A tryptophan, joined by phenylalanines and a tyrosine, marks an aromatic patch on the largely helical site of our target, a bacterial MazF-like programmed cell death toxin. The binder is a nanobody. All structures and binding effects here are computed estimates, and none has been tested at the bench.

Target: MNNLGEGWAFIDTNVWFYAFTGNDPEKHQRAVEVIKRYGKSIQVSTQVINELCLNLKKKADFLEKGIREIIRQFFRKYKVIKPDEETMLLASELRERYRLSFWDSLIVAAALEGEAKILVTEDMHPGLVVEKLKIINPFLP

Starting nanobody: QVQLQESGGGLVQAGGSLRLSCAASGSLSSDNIMGWYRQAPGKQREFVAISKGSQTYYAGSVKGRFTISRDNAKNTVYLQMNSLEPEDTAVYYCNVFDYLTLYWGQGTQVTVSA

Modelled complex:
């Protein structure tokens, strides 16, 4: 069922945004399938949750009651990585070695600290491997 | 836990109409997304329509012929299917995505004869 072999899938903000909105129906369907497929093996960081909440408020008219419920659901259902000094220092090293953008490096660093096997995102170079983390774009064939 | 039950499928002649219903038992948030999908024999399941709040979205092949609507008081989503064609023959499924949980119905058969 889960091809991660007891590993974690870190799912980036854009995938969640498609799942919580319907304006791109193909990406919505694919995002929801990804969430179901990885289920209990999903990781996010607090940065992902914050970015998602901001985007849902600004672009999808979510009210704060909905935002609070989203936060509760993430913490109840998934492993939530809480970035700290170690995360920030790792992100800086990753930017130097892999030439990642500033905010992308923090996402990758959180995923590495959570020991994720894959990072699922529409952004970044699909197929890129950062250390042992493979980046996968779920919206490509 | 939410359970979904589709109804309203059946056999209809080309050019005819059908109205599908999908009733959700249990509690849903106001932020849920309800949708209709279909799967013809030997084909992959395909998107038909999505409803979120007051917004609706349709697959190109059904736009102008099908209308999704919902009754939030009854937690029910509808699919009005007009000008049906034999290519619309499929099992139609509803789903609901509600705060990180995806629910599927068991499906209802729609058969459009020439």
């Amino acid at each position: 069922m889960n091809n991660l072999g007891e590993g974690w899938a870190f799912i980036d903000t854009n995938v969640w945004f498609y799942a919580f909105t319907g304006n791109d129906p193909e990406k919505h369907q694919r995002a929801v399938e990804v969430i179901k497929r990885y289920g209990k093996s999903i990781q996010v960081s607090t940065q992902v949750i914050n970015e998602l909440c901001l985007n849902l408020k600004k672009k999808a008219d979510f009210l704060e009651k909905g935002i609070r419920e989203i936060i509760r659901q993430f913490f109840r259902k998934y492993k939530v990585i809480k970035p700290d000094e170690e995360t920030m220092l790792l992100a800086s090293e990753l930017r130097e070695r892999y030439r990642l953008s500033f905010w992308d490096s923090l996402i990758v660093a959180a995923a590495l600290e959570g020991e994720a096997k894959i990072l699922v995102t529409e952004d970044m170079h699909p197929g890129l491997v950062v250390e042992k983390l493979k980046i996968i774009n779920p919206f490509l064939p | 836990q939410v359970q979904l039950q589709e109804s309203g499928g059946g056999l209809v002649q080309a050019g005819g109409s059908l109205r599908l219903s999908c009733a959700a038992s249990g509690s849903l948030s106001s932020d849920n997304i309800m949708g209709w999908y279909r799967q013809a024999p030997g084909k992959q399941r395909e998107f038909v329509a999505i409803s979120k709040g007051s917004q609706t979205y349709y697959a190109g092949s059904v736009k102008g012929r099908f209308t999704i609507s919902r009754d939030n008081a009854k937690n029910t989503v509808y699919l009005q299917m007009n000008s049906l064609e034999p290519e619309d023959t499929a099992v139609y499924y509803c789903n609901v995505f509600d705060y990180l949980t995806l629910y599927w119905g068991q499906g209802t058969q729609v058969t459009v004869s020439a």

Numbering runs sequentially along each chain, not by an antibody scheme. At the start, the nanobody's CDR3 sets Leu100 against target Trp16, Phe20, Phe74 and Tyr78, with its own Phe97 and Tyr99 nearby. In CDR1, Asp31 meets target Phe62, and Ile33 covers target Phe20, Thr21 and His28. CDR2 lies along the target from Gly22 to His28. Each step mutates the baseline, the best design so far.

## Step 1: Positions 99 and 100

Y99W with L100G is predicted to weaken binding. Trp99 adds target Phe62 and Gly66 to the tyrosine's contacts, but Gly100 has no side chain for the aromatic patch, only a backbone hydrogen bond to target Tyr78. The lost packing probably outweighs the gain.

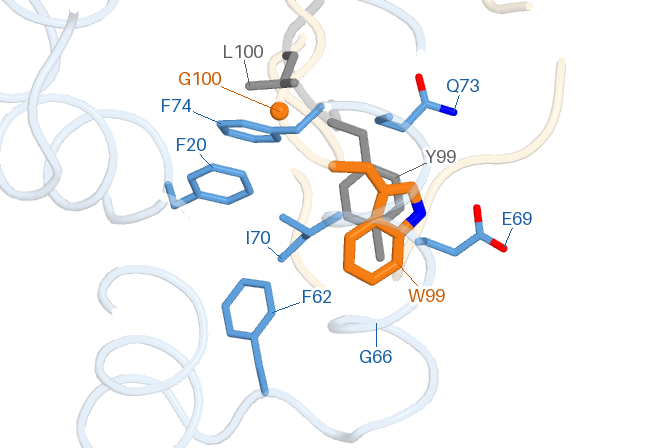
Y99W and L100G near target Phe20, Phe62 and Gln73, with old side chains gray, new ones orange and target residues blue. In every panel, a dashed line is a polar contact in that particular model; the description keeps to bonds found in a majority of the models.

## Step 2: Positions 50 and 52

With I50Q and K52R in CDR2, predicted binding is stronger. Ile50 rested on target Pro25 and His28, and Lys52 on target Phe62. Now Gln50 hydrogen-bonds to the target backbone at Gly22, and Arg52 at Thr21 and Ala60. Long polar side chains seem to suit this exposed backbone. Both mutations join the baseline.

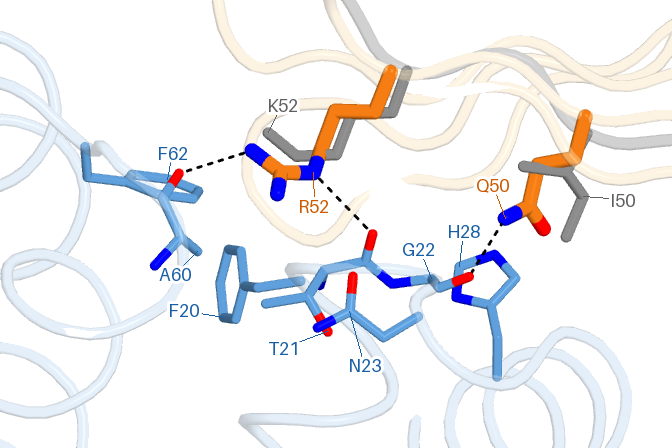
I50Q and K52R beside target Thr21, Gly22 and Ala60.

## Step 3: Positions 99 and 101

Y99D and T101D are expected to hurt badly, and the model cannot place the nanobody reliably. Tyr99 lay against target Glu69 and Gln73, while Thr101 hydrogen-bonded to target Lys77. Lost packing or added negative charge could be responsible, but neither mutation can be singled out.

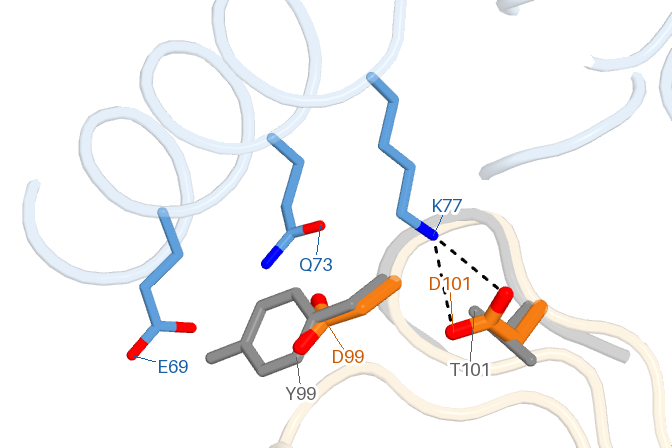
Y99D and T101D with target Glu69, Gln73 and Lys77.

## Step 4: Positions 31 and 33

D31V plus I33N in CDR1 makes the nanobody far less likely to bind, by the model. No convincing complex emerges. Asp31 touched target Phe62, and Ile33 covered a partly nonpolar surface around target Phe20, which polar asparagine may suit poorly.

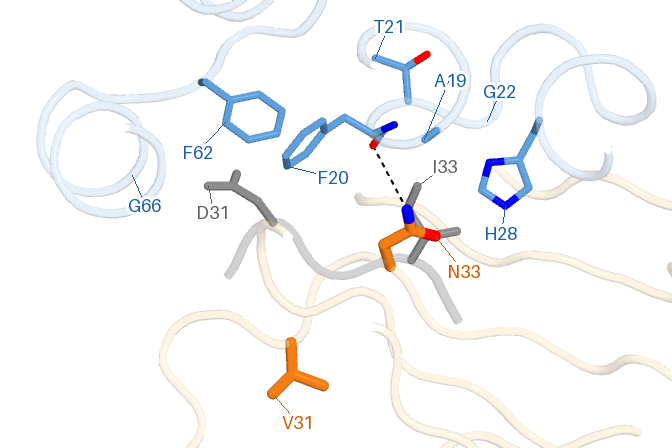
D31V and I33N near target Phe20, Thr21 and Phe62.

## Step 5: Positions 31 and 100

Predicted binding is much weaker with D31A and L100G, and the docking is uncertain. Alanine shortens the side chain facing target Phe62, while glycine again removes the leucine from the aromatic patch, plausibly the larger cost.

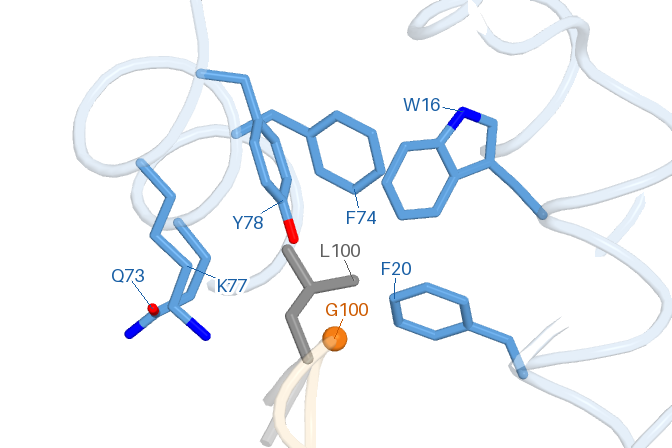
L100G against target Trp16, Phe20 and Tyr78.

## Step 6: Positions 52 and 99

R52Y with Y99N is predicted to weaken binding sharply. Tyr52 lies along target Thr21 to Asn23 but lacks arginine's hydrogen bonds to the backbone. Asn99 gains a hydrogen bond to target Glu69 and lets go of target Gln73. The new contacts apparently fail to repay those losses.

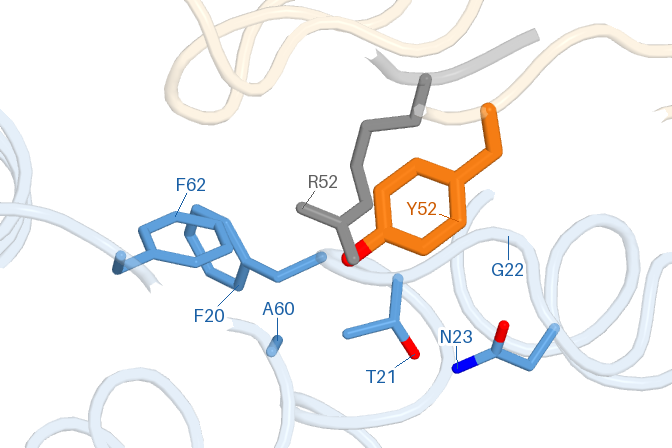
R52Y beside target Thr21, Gly22, Asn23 and Ala60.

## Step 7: Positions 33 and 50

I33S and Q50N leave the design much less likely to bind, by the model, with no trustworthy structure to inspect. Serine offers target Phe20 less nonpolar surface than isoleucine, and asparagine, one methylene shorter than glutamine, may fall short of target Gly22.

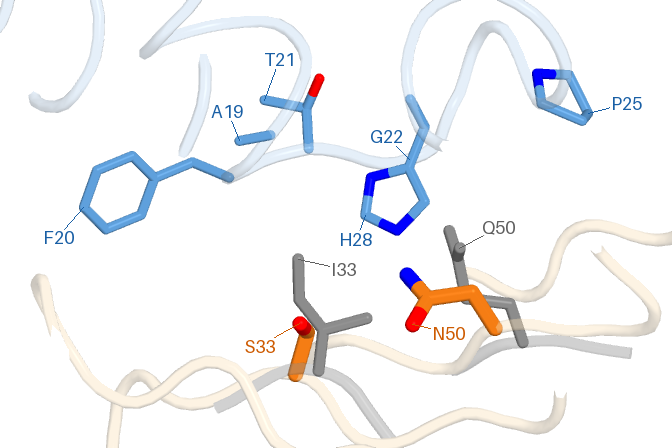
I33S and Q50N near target Phe20, Gly22 and His28.

## Step 8: Positions 50 and 102

Q50D with L102Q is expected to hurt greatly. The binding mode is unresolved, but aspartate cannot donate a hydrogen bond to the backbone of target Gly22 as glutamine can. L102Q also turns a hydrophobic neighbor of target Val32 polar.

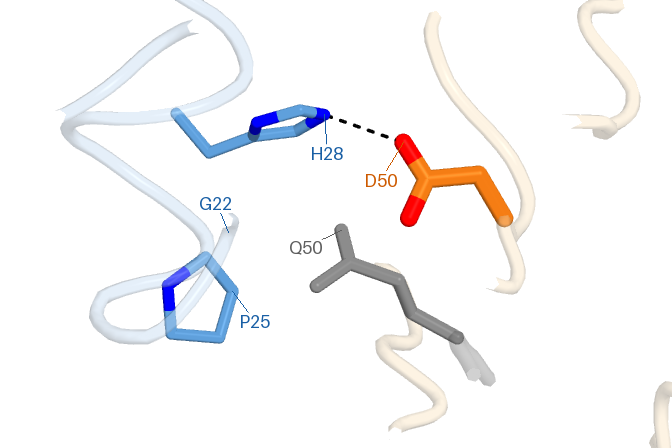
Q50D with target Gly22, Pro25 and His28.

## Step 9: Positions 31 and 100

After D31S and L100Y, predicted binding is far weaker. Ser31 still touches target Phe62, and Tyr100 keeps leucine's partners while adding a hydrogen bond to the backbone of target Ile70. Binder Thr101 loses its bond to target Lys77. These contacts hardly explain so large a drop, though burying a hydroxyl may be costly.

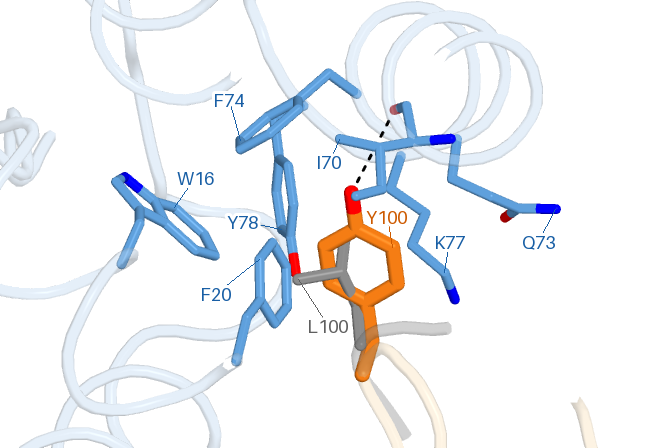
L100Y among target Trp16, Phe20, Ile70 and Tyr78.

## Step 10: Charges at 31 and 100

D31R and L100E are predicted to weaken binding severely, and no dependable complex results. Arginine reverses the charge beside target Phe62. Glutamate would have to shed water to take leucine's place among the aromatic rings, a penalty that target Lys77 presumably cannot offset.

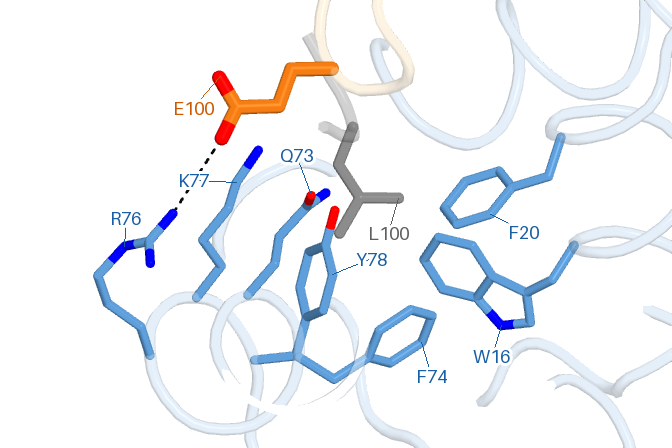
L100E near target Trp16, Phe20 and Lys77.

## Step 11: Positions 33 and 100

By the model, I33H with L100V makes binding far less likely. The nanobody's placement is unclear. Valine is hydrophobic but may not reach as far as leucine toward target Trp16, while histidine brings a polar ring to isoleucine's spot by target Phe20.

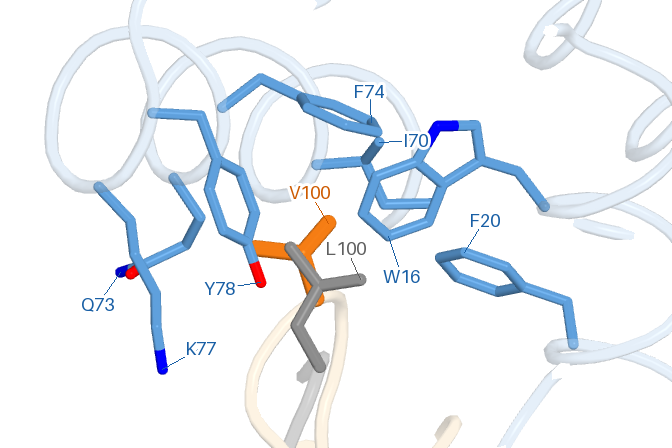
L100V facing target Trp16, Phe20 and Tyr78.

## Step 12: Positions 33 and 55

I33Y and Q55S are expected to hurt considerably, and the model settles on no clear arrangement. Gln55 in CDR2 only grazed target Asn23, so suspicion falls on the bulky Tyr33 crowding target Phe20 and Thr21, though the pair cannot be separated.

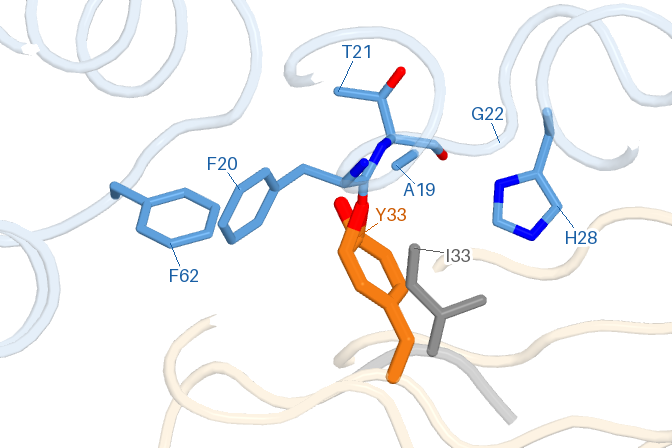
I33Y beside target Phe20, Thr21 and His28.

## Step 13: Positions 97 and 100

F97M with L100F is predicted to strengthen binding. Phe100 keeps leucine's contacts and adds target Ile70 and Phe74, suggesting that a nonpolar ring fills the patch more completely. Met97 retains target His28 and Val32 but gives up Ala19 and Phe20. Binder Thr101 and Leu102 lose their contacts, so these look dispensable. Both mutations enter the baseline.

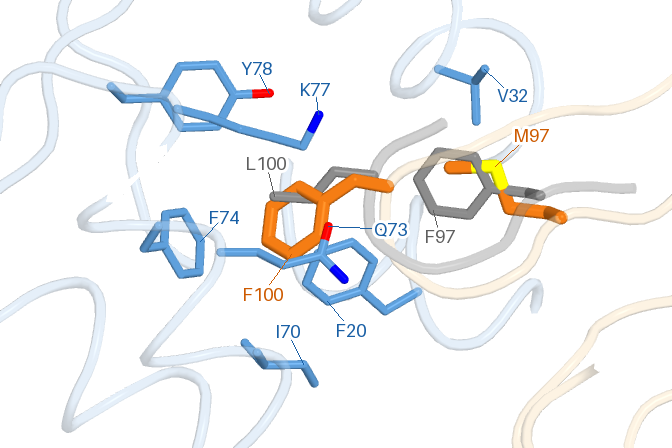
F97M and L100F with target Phe20, Val32, Ile70 and Phe74.

## Step 14: Positions 97 and 99

M97F and Y99D leave predicted binding about the same, so the baseline stands. Phe97 regains target Ala19 and Phe20. Asp99 trades tyrosine's broad packing for a contact with target Gln73 and sits near the like charge of target Glu69. Gain and loss may cancel, or both positions may be tolerant once the binder has Phe100.

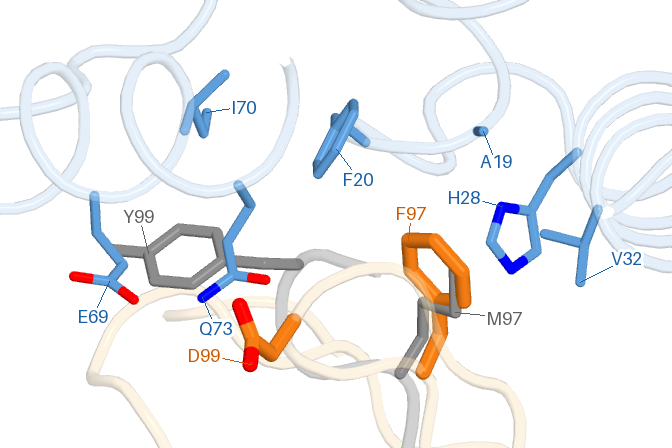
M97F and Y99D near target Ala19, Phe20, Glu69 and Gln73.

## Step 15: Positions 50 and 100

Predicted binding is much weaker with the reversions Q50I and F100L. Ile50 adds target His28 but cannot hydrogen-bond to target Gly22. Leu100 stays on the patch and gains a backbone hydrogen bond to target Gln73, yet no longer reaches target Ile70. Either loss could matter.

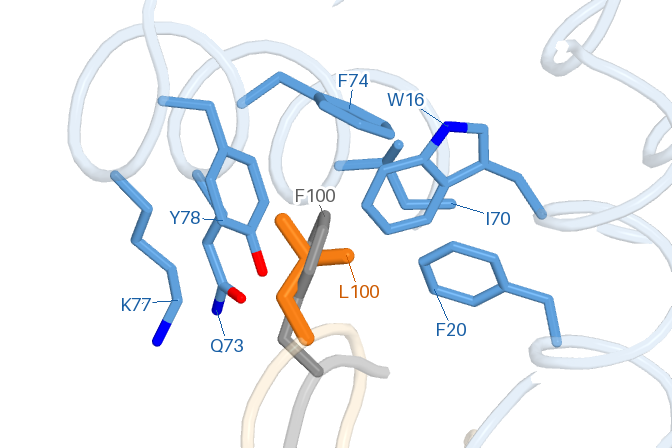
F100L among target Trp16, Ile70, Gln73 and Phe74.

## Step 16: Smaller residues at 33 and 100

I33V with F100L is expected to hurt substantially, and yields no reliable docking. Ile33 touched target Thr21 and Phe100 spanned the aromatic patch, so trimming both probably loosens the fit.

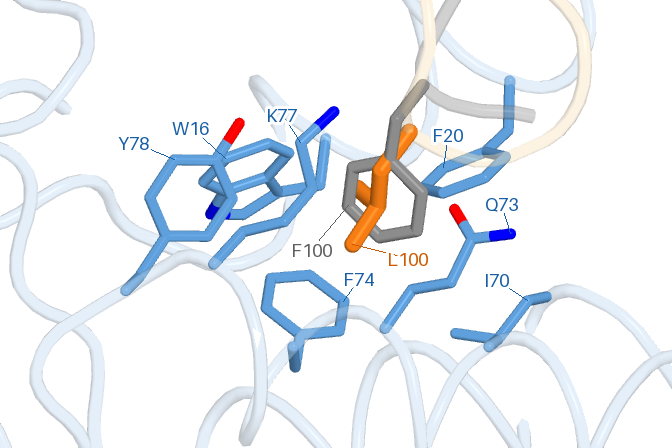
F100L beside target Trp16, Phe20 and Tyr78.

## What the target wants

The best design is that of step 13, carrying I50Q, K52R, F97M and L100F. Its predicted binding is far stronger than at the start, and its interface is modeled with confidence.

Final nanobody: QVQLQESGGGLVQAGGSLRLSCAASGSLSSDNIMGWYRQAPGKQREFVAQSRGSQTYYAGSVKGRFTISRDNAKNTVYLQMNSLEPEDTAVYYCNVMDYFTLYWGQGTQVTVSA

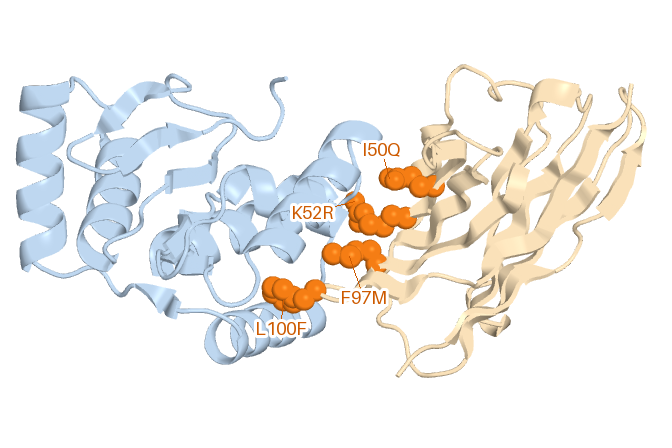
The final complex, with the target pale blue, the nanobody pale orange and the mutated side chains as orange spheres.

Because mutations came in pairs, preferences at single positions are inferences. The predictions favor a large nonpolar side chain at binder position 100, best of all phenylalanine, against target Trp16, Phe20, Ile70, Phe74 and Tyr78. In CDR2 they favor long hydrogen-bond donors, Gln50 and Arg52, reaching the target backbone at Thr21, Gly22 and Ala60. Binder Ile33 is worth keeping, since every pair that replaced it fared far worse.

Binder position 97 appears to accept methionine or phenylalanine against target His28 and Val32, and binder Tyr99 packs broadly but seems replaceable in some settings. The predictions argue against small, polar or charged residues at binder position 100, tyrosine included, against shortening Gln50, and against giving up the hydrogen bonds from CDR2 to the target backbone.